The starting design was a 74-residue minibinder that lay against arginine–tRNA ligase from Bacteroidota, with two helices and their connecting loop facing the target.

Target sequence: MVGLGALKFYLLRVEPKKKMIFDPKESIDLHGFTATFIQYAHVRICSILRKNEVAYGNYTLGTPLAPLEKTLLLKVEQYPSILEQAAKEFNPSLICTYTFQLAQLFNSFFDKHNITHAESEEKKQLRLMLIKMIGHVIRNAMAQLGIEVPQKM

Starting binder sequence: LSFYERNAFAFLARYLEGLDDEEDAKAIYNAGRSLAFVYDEDSDENSPEVEALLKTLESFYAEWKKRRKKRKAQ

The predicted pose of the binder on its target:
Amino acid sequence: MVGLGALKFYLLRVEPKKKMIFDPKESIDLHGFTATFIQYAHVRICSILRKNEVAYGNYTLGTPLAPLEKTLLLKVEQYPSILEQAAKEFNPSLICTYTFQLAQLFNSFFDKHNITHAESEEKKQLRLMLIKMIGHVIRNAMAQLGIEVPQKM
Amino acid sequence: LSFYERNAFAFLARYLEGLDDEEDAKAIYNAGRSLAFVYDEDSDENSPEVEALLKTLESFYAEWKKRRKKRKAQ
């Protein structure tokens, strides 16, 4: 009962020249290098964004970026280059690795920063914007692999 | 682009405008470029609006750099 997305990701995550051993239970592992892990992160992002409206307002802006916020921004920056490299090398596993790493960083960010109880409205809005960008990148990256990402699980 | 998607670029531009640190400003700007790339990939119909929003972000970053250069000269 392996979903098509889990099977696609499991096959694509290995470099083209390497041998594979398929394990159906691994392919859907919520804690492993799997499409399911990434899809769950995307579902969590969508849930947060449904519950927290990005607001217009005159905030005090320009509070220095926290280290994890900067790390997320730098990861988002890499996406066009990763896609170009994967196409150039005919290696979709680069997209799989990138997207998994982005999902891992989101999970770390979510664990360390309570977005709804951020220290200021400015930081709350920045954090909502960051996860919105991550969600868009995840959806686009998974679409390049032919894998749908749900808004709810 | 939806109302909320256009607002993302406005937010990034305003946040960048208030930053003092060069690496922070660059990080915001470059992430905005990646977001523009993603929006352009999602729909060809968005491309002219995405280009305009990106040009606005670029002008905010150019102005930020101009102010930084002026401060360093003092």

The binder's first helix ran along a target loop, including Tyr56 and Leu61, and against a helix bearing Leu126 and Met129. Its second helix stretched from the target's Leu65 past Leu73 and Pro80 to Asn140. All structures and binding changes here are computational predictions, not observations.

With F11N and L19P, the binder was predicted to bind far more loosely. Its Phe11 had rested on the target's Gln125, Leu126 and Met129, and its Leu19 on Gly62. No reliable pose emerged, so the lost ring and the stiffer loop both remained suspects.

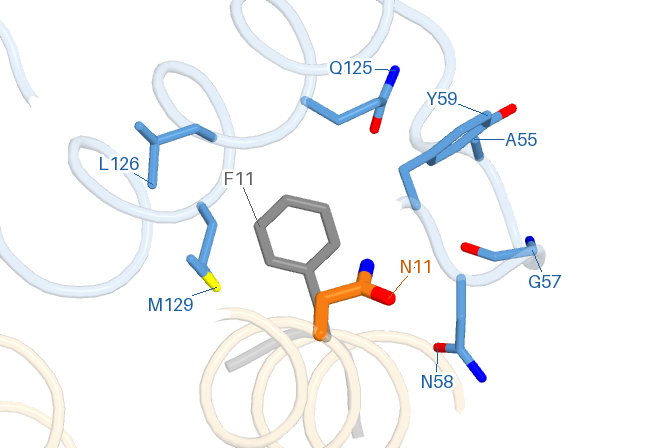
F11N near the target's Gln125, Leu126 and Met129, with the old side chain gray, the new one orange and target residues blue. These views use one predicted model apiece and draw its polar contacts as dashes; only those that persist from model to model count as bonds in the text.

Relative to the working design, still the starting sequence, F11N with A31M greatly weakened the predicted association and left the pose uncertain. Small, polar asparagine probably could not cover the target's Leu126 and Met129, while methionine may have crowded the target's Leu73, which the binder's Ala31 had touched.

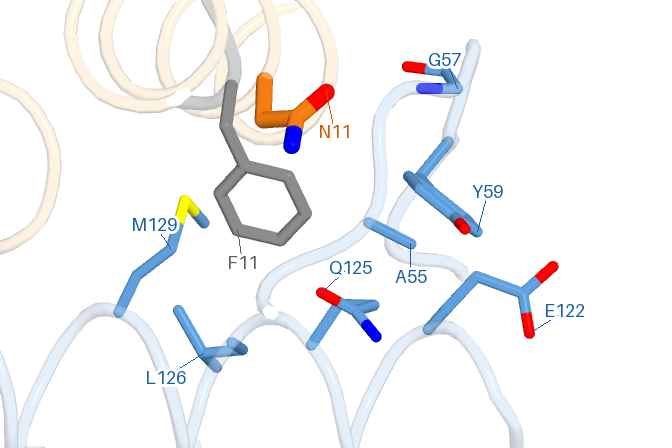
F11N beside the target's Gln125, Leu126 and Met129.

Following F11W and D24E, the modelled complex was far less stable, with no dependable pose. The binder's Asp24 had hydrogen-bonded to the target's Leu65 backbone and formed a salt bridge with Lys70. Glutamate kept the charge but added length, and tryptophan may have been too large for Phe11's site.

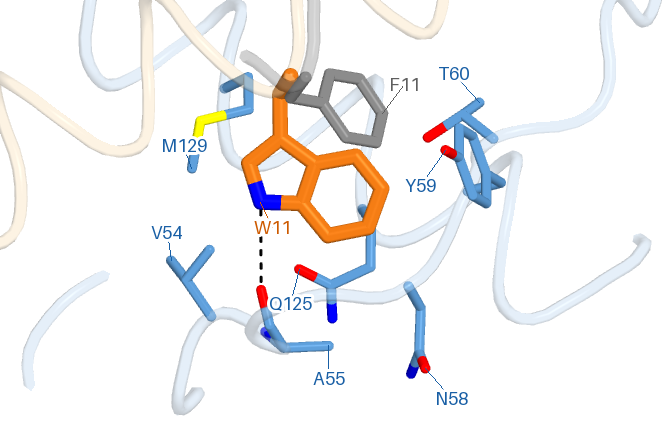
F11W beside the target's Tyr59, Gln125 and Met129.

R14M with N30A made the predicted hold much looser, and the placement was unresolved. The binder's Arg14 had hydrogen-bonded to the target's Gly57 backbone, and its Asn30 to Glu77. Neither new side chain could make such bonds.

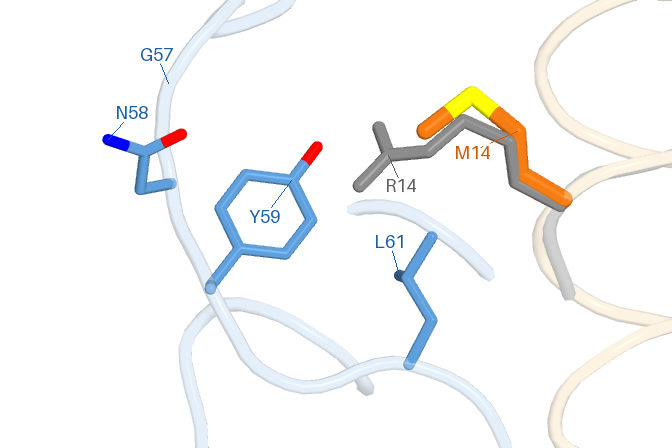
R14M near the target's Gly57, Tyr59 and Leu61.

The L19I and E23M substitutions reduced predicted affinity. Isoleucine still met the target's Gly62, and methionine, like glutamate, only grazed Lys70. The binder's Ile28 lost the target's Leu73, and removing an acid near a lysine may also have cost something.

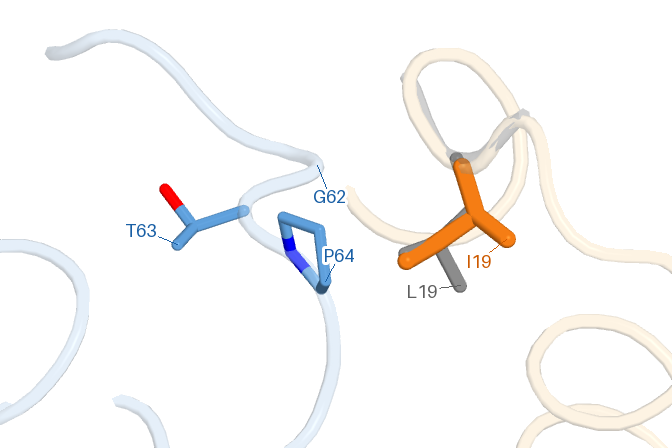
L19I beside the target's Gly62, Thr63 and Pro64.

When N7H and N30G went in, predicted affinity rose, and this variant became the working design. The binder's His7 kept the contact with target Tyr56 and added Val54, plausibly because a ring offers more packing surface. Gly30 gave up the bond to target Glu77, while the binder's Ala27 reached Leu74 and its Asp42 lost a salt bridge to Arg139. Neither substitution could be credited alone.

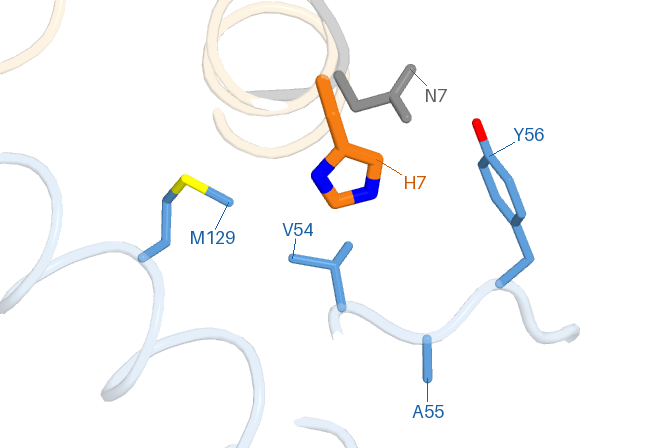
N7H beside the target's Val54 and Tyr56.

With L12F and F37E, the binder was expected to bind far more loosely. Its Phe12 added target Met129 to the existing Met133 contact, but its Glu37 kept only Pro80 of the target's Tyr79, Pro80 and Leu83. Neighboring second-helix contacts also fell away. A carboxylate probably suited this nonpolar patch poorly.

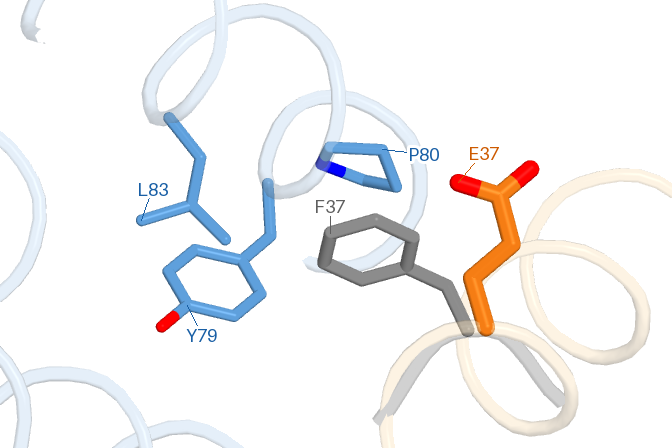
F37E beside the target's Tyr79, Pro80 and Leu83.

Relative to the working design, D24I with I28S sharply weakened the computed association, leaving no trustworthy pose. Isoleucine could not reproduce the binder's polar links to target Leu65 and Lys70, and serine offered little to replace Ile28's packing against target Leu65 and Leu73.

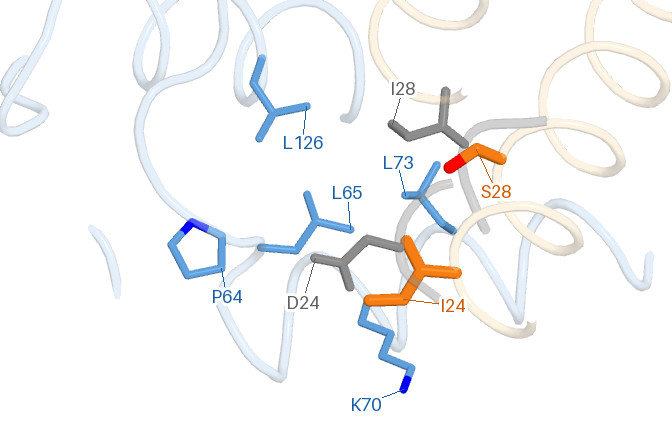
D24I and I28S near the target's Leu65, Lys70 and Leu73.

Following A31S and Y39W, the predicted complex was less stable. The binder's Ser31 kept alanine's contacts with target Leu73, Val76 and Met133, and its Trp39 added a hydrogen bond to His136. However, the binder's Leu12 lost Met133 and its Leu35 lost His136. A hydroxyl among nonpolar groups, or the larger ring, may have disturbed the fit.

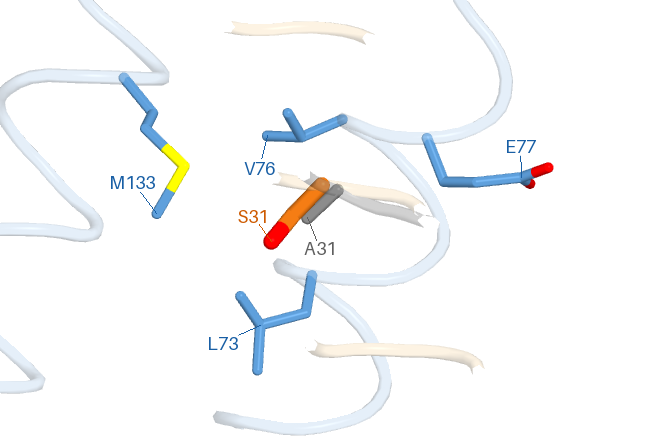
A31S among the target's Leu73, Val76 and Met133.

L19R with D21E left the modelled hold much looser. The binder's Arg19 traded packing on target Gly62 for backbone hydrogen bonds to Leu61 and Thr63, and its Glu21 lost a faint contact with Lys70. The new bonds apparently did not compensate for disruption nearby, where the binder's Tyr15 lost Gly62 and its bond to Glu122, and its Asp24 lost the bond to Leu65.

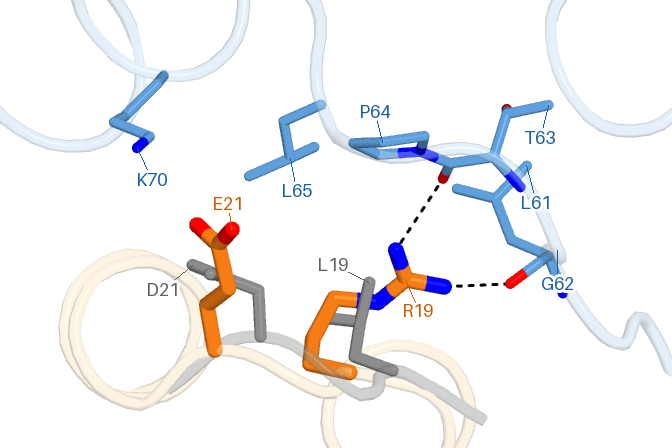
L19R and D21E near the target's Leu61, Thr63 and Lys70.

The R14K and Y15F substitutions greatly reduced predicted affinity. The binder's Lys14 merely brushed the target loop, where arginine had leaned on Leu61. Its Phe15 still met target Leu61 and Leu126 but lacked tyrosine's hydrogen bonds to Glu122 and the Thr63 backbone, suggesting that the hydroxyl had helped anchor this region.

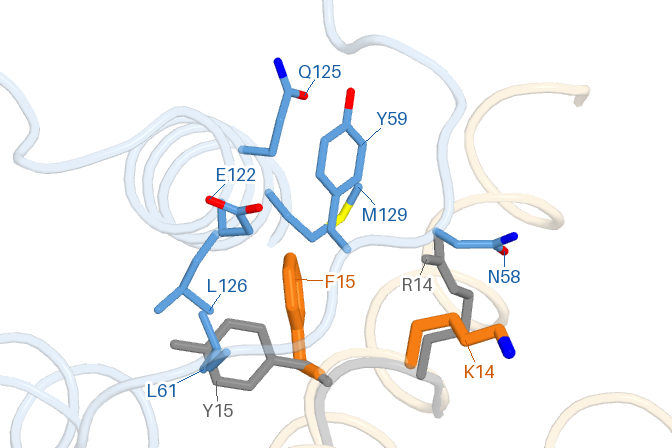
R14K and Y15F near the target's Leu61, Glu122 and Leu126.

When A8S and E41L were introduced, computed affinity rose, and both were carried into the working design. The binder's Ser8 stayed against target Met129 and added a hydrogen bond to Lys132. Its Leu41 settled against target Asn140, which glutamate had only skimmed. Either addition could have helped. The binder's Tyr15 also exchanged its bond to Glu122 for another to Thr63.

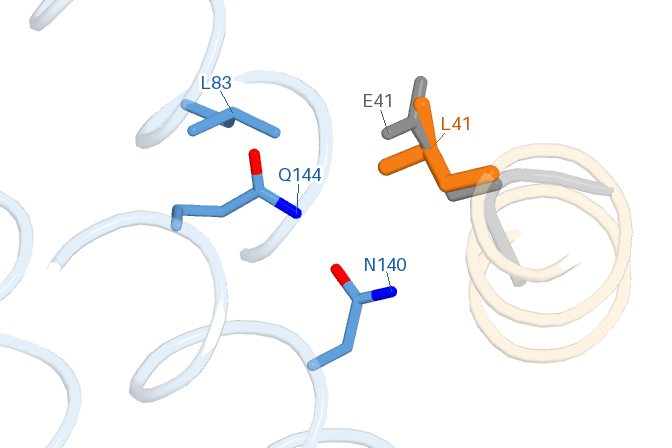
E41L near the target's Leu83, Asn140 and Gln144.

With F11Y and Y15S, the binder was predicted to bind more loosely. Its Tyr11 preserved phenylalanine's packing and added a hydrogen bond to the target's Glu122 backbone. Its Ser15 touched only Leu61, losing Gly62, Thr63 and Leu126, while other first-helix residues lost Tyr59. The shortened side chain at 15 seemed the likelier cause.

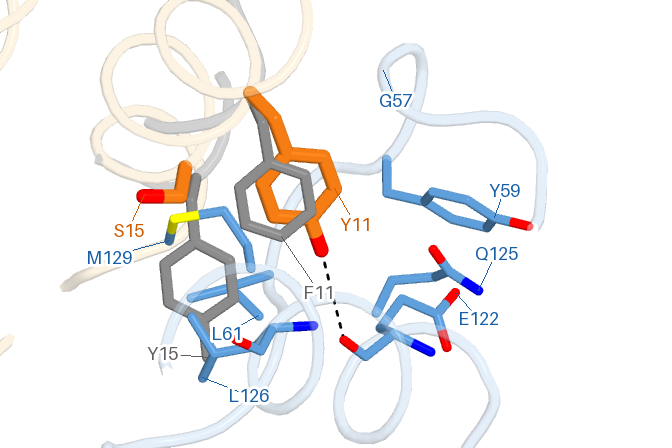
F11Y and Y15S near the target's Tyr59, Glu122 and Leu126.

Relative to the working design, D24E with F37Y left the predicted association about the same, and neither was kept. The binder's Glu24 retained the backbone bond to target Leu65 and gained Pro64, but lost the Lys70 salt bridge. Its Tyr37 covered the same patch as phenylalanine. This tolerance of D24E pointed to tryptophan as the probable problem in the earlier F11W variant.

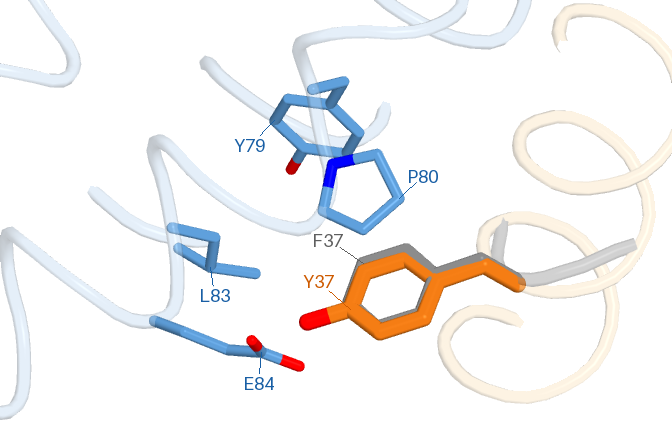
F37Y beside the target's Tyr79, Pro80 and Leu83.

Following E17P and A31K, the computed complex was far less stable and had no convincing pose. The binder's Glu17 had hardly touched target Leu61, but proline could have distorted the first helix. Lysine put a long, charged side chain where alanine had fitted among the target's Leu73, Val76 and Met133.

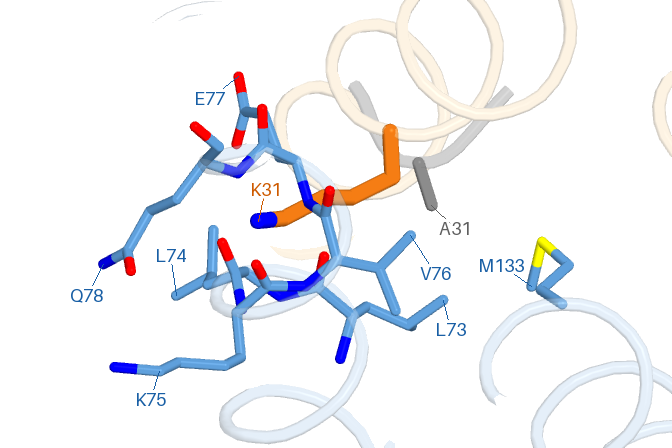
A31K, laid onto the earlier design's pose, near the target's Leu73, Val76 and Met133.

Y15R with Y39A made the expected hold much looser. The binder's Arg15 kept a bond to the target's Thr63 backbone and formed a salt bridge with Glu122, but lost the packing on Gly62 and Leu126. Its Ala39 no longer reached target His136. The added charge pair apparently could not replace the two tyrosines.

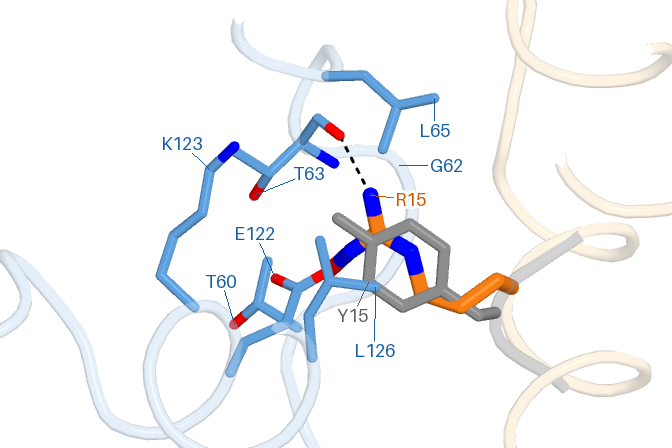
Y15R near the target's Thr63, Glu122 and Leu126.

The E23P and I28N substitutions greatly reduced predicted affinity, and no pose could be assigned with confidence. Proline removed the salt bridge that the binder's Glu23 by then made with target Lys70. Asparagine, like serine before it, put a polar group where Ile28 had met target Leu65 and Leu73.

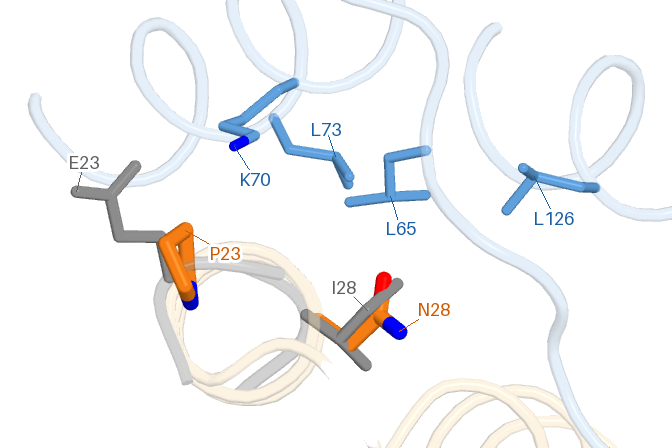
I28N and E23P, laid onto the earlier design's pose, near the target's Leu65, Lys70 and Leu73.

The best design overall carried N7H, A8S, N30G and E41L. It was predicted to bind better than the start, with a confidently modelled interface.

Final binder sequence: LSFYERHSFAFLARYLEGLDDEEDAKAIYGAGRSLAFVYDLDSDENSPEVEALLKTLESFYAEWKKRRKKRKAQ

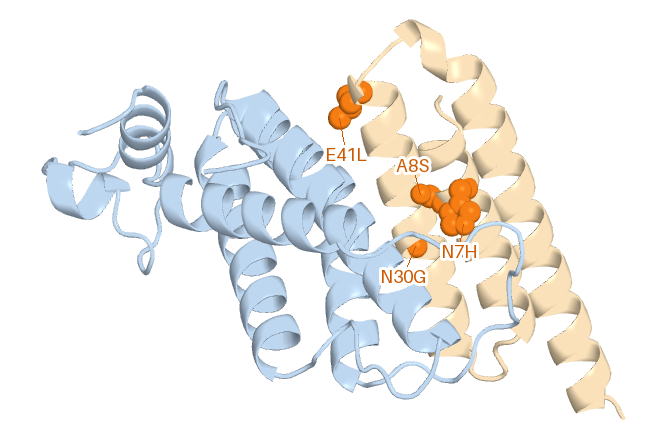
The final complex, with the target pale blue, the binder pale orange and side chains that differ from the start as orange spheres.

Because substitutions came in pairs, preferences at single positions remained inferences. On the binder's first helix, the predictions favored a phenylalanine-sized ring at 11 against target Leu126 and Met129, arginine at 14 along the target loop, and tyrosine at 15 to pack and hydrogen-bond around Gly62 and Thr63, followed by leucine at 19. On the second helix, they favored acids at 23 and 24 near target Lys70, a nonpolar residue at 28 against Leu65 and Leu73, alanine at 31, an aromatic ring at 37 over Tyr79, Pro80 and Leu83, and tyrosine at 39 against His136.

The predicted gains came with His7 plus Gly30, and Ser8 plus Leu41, which added contacts while leaving these central residues in place. The predictions disfavored polar or charged replacements at 28, 31 and 37, extra bulk at 31, asparagine or tryptophan at 11, and new polar bonds made at the expense of existing packing. Proline at 17, 19 or 23 also looked risky.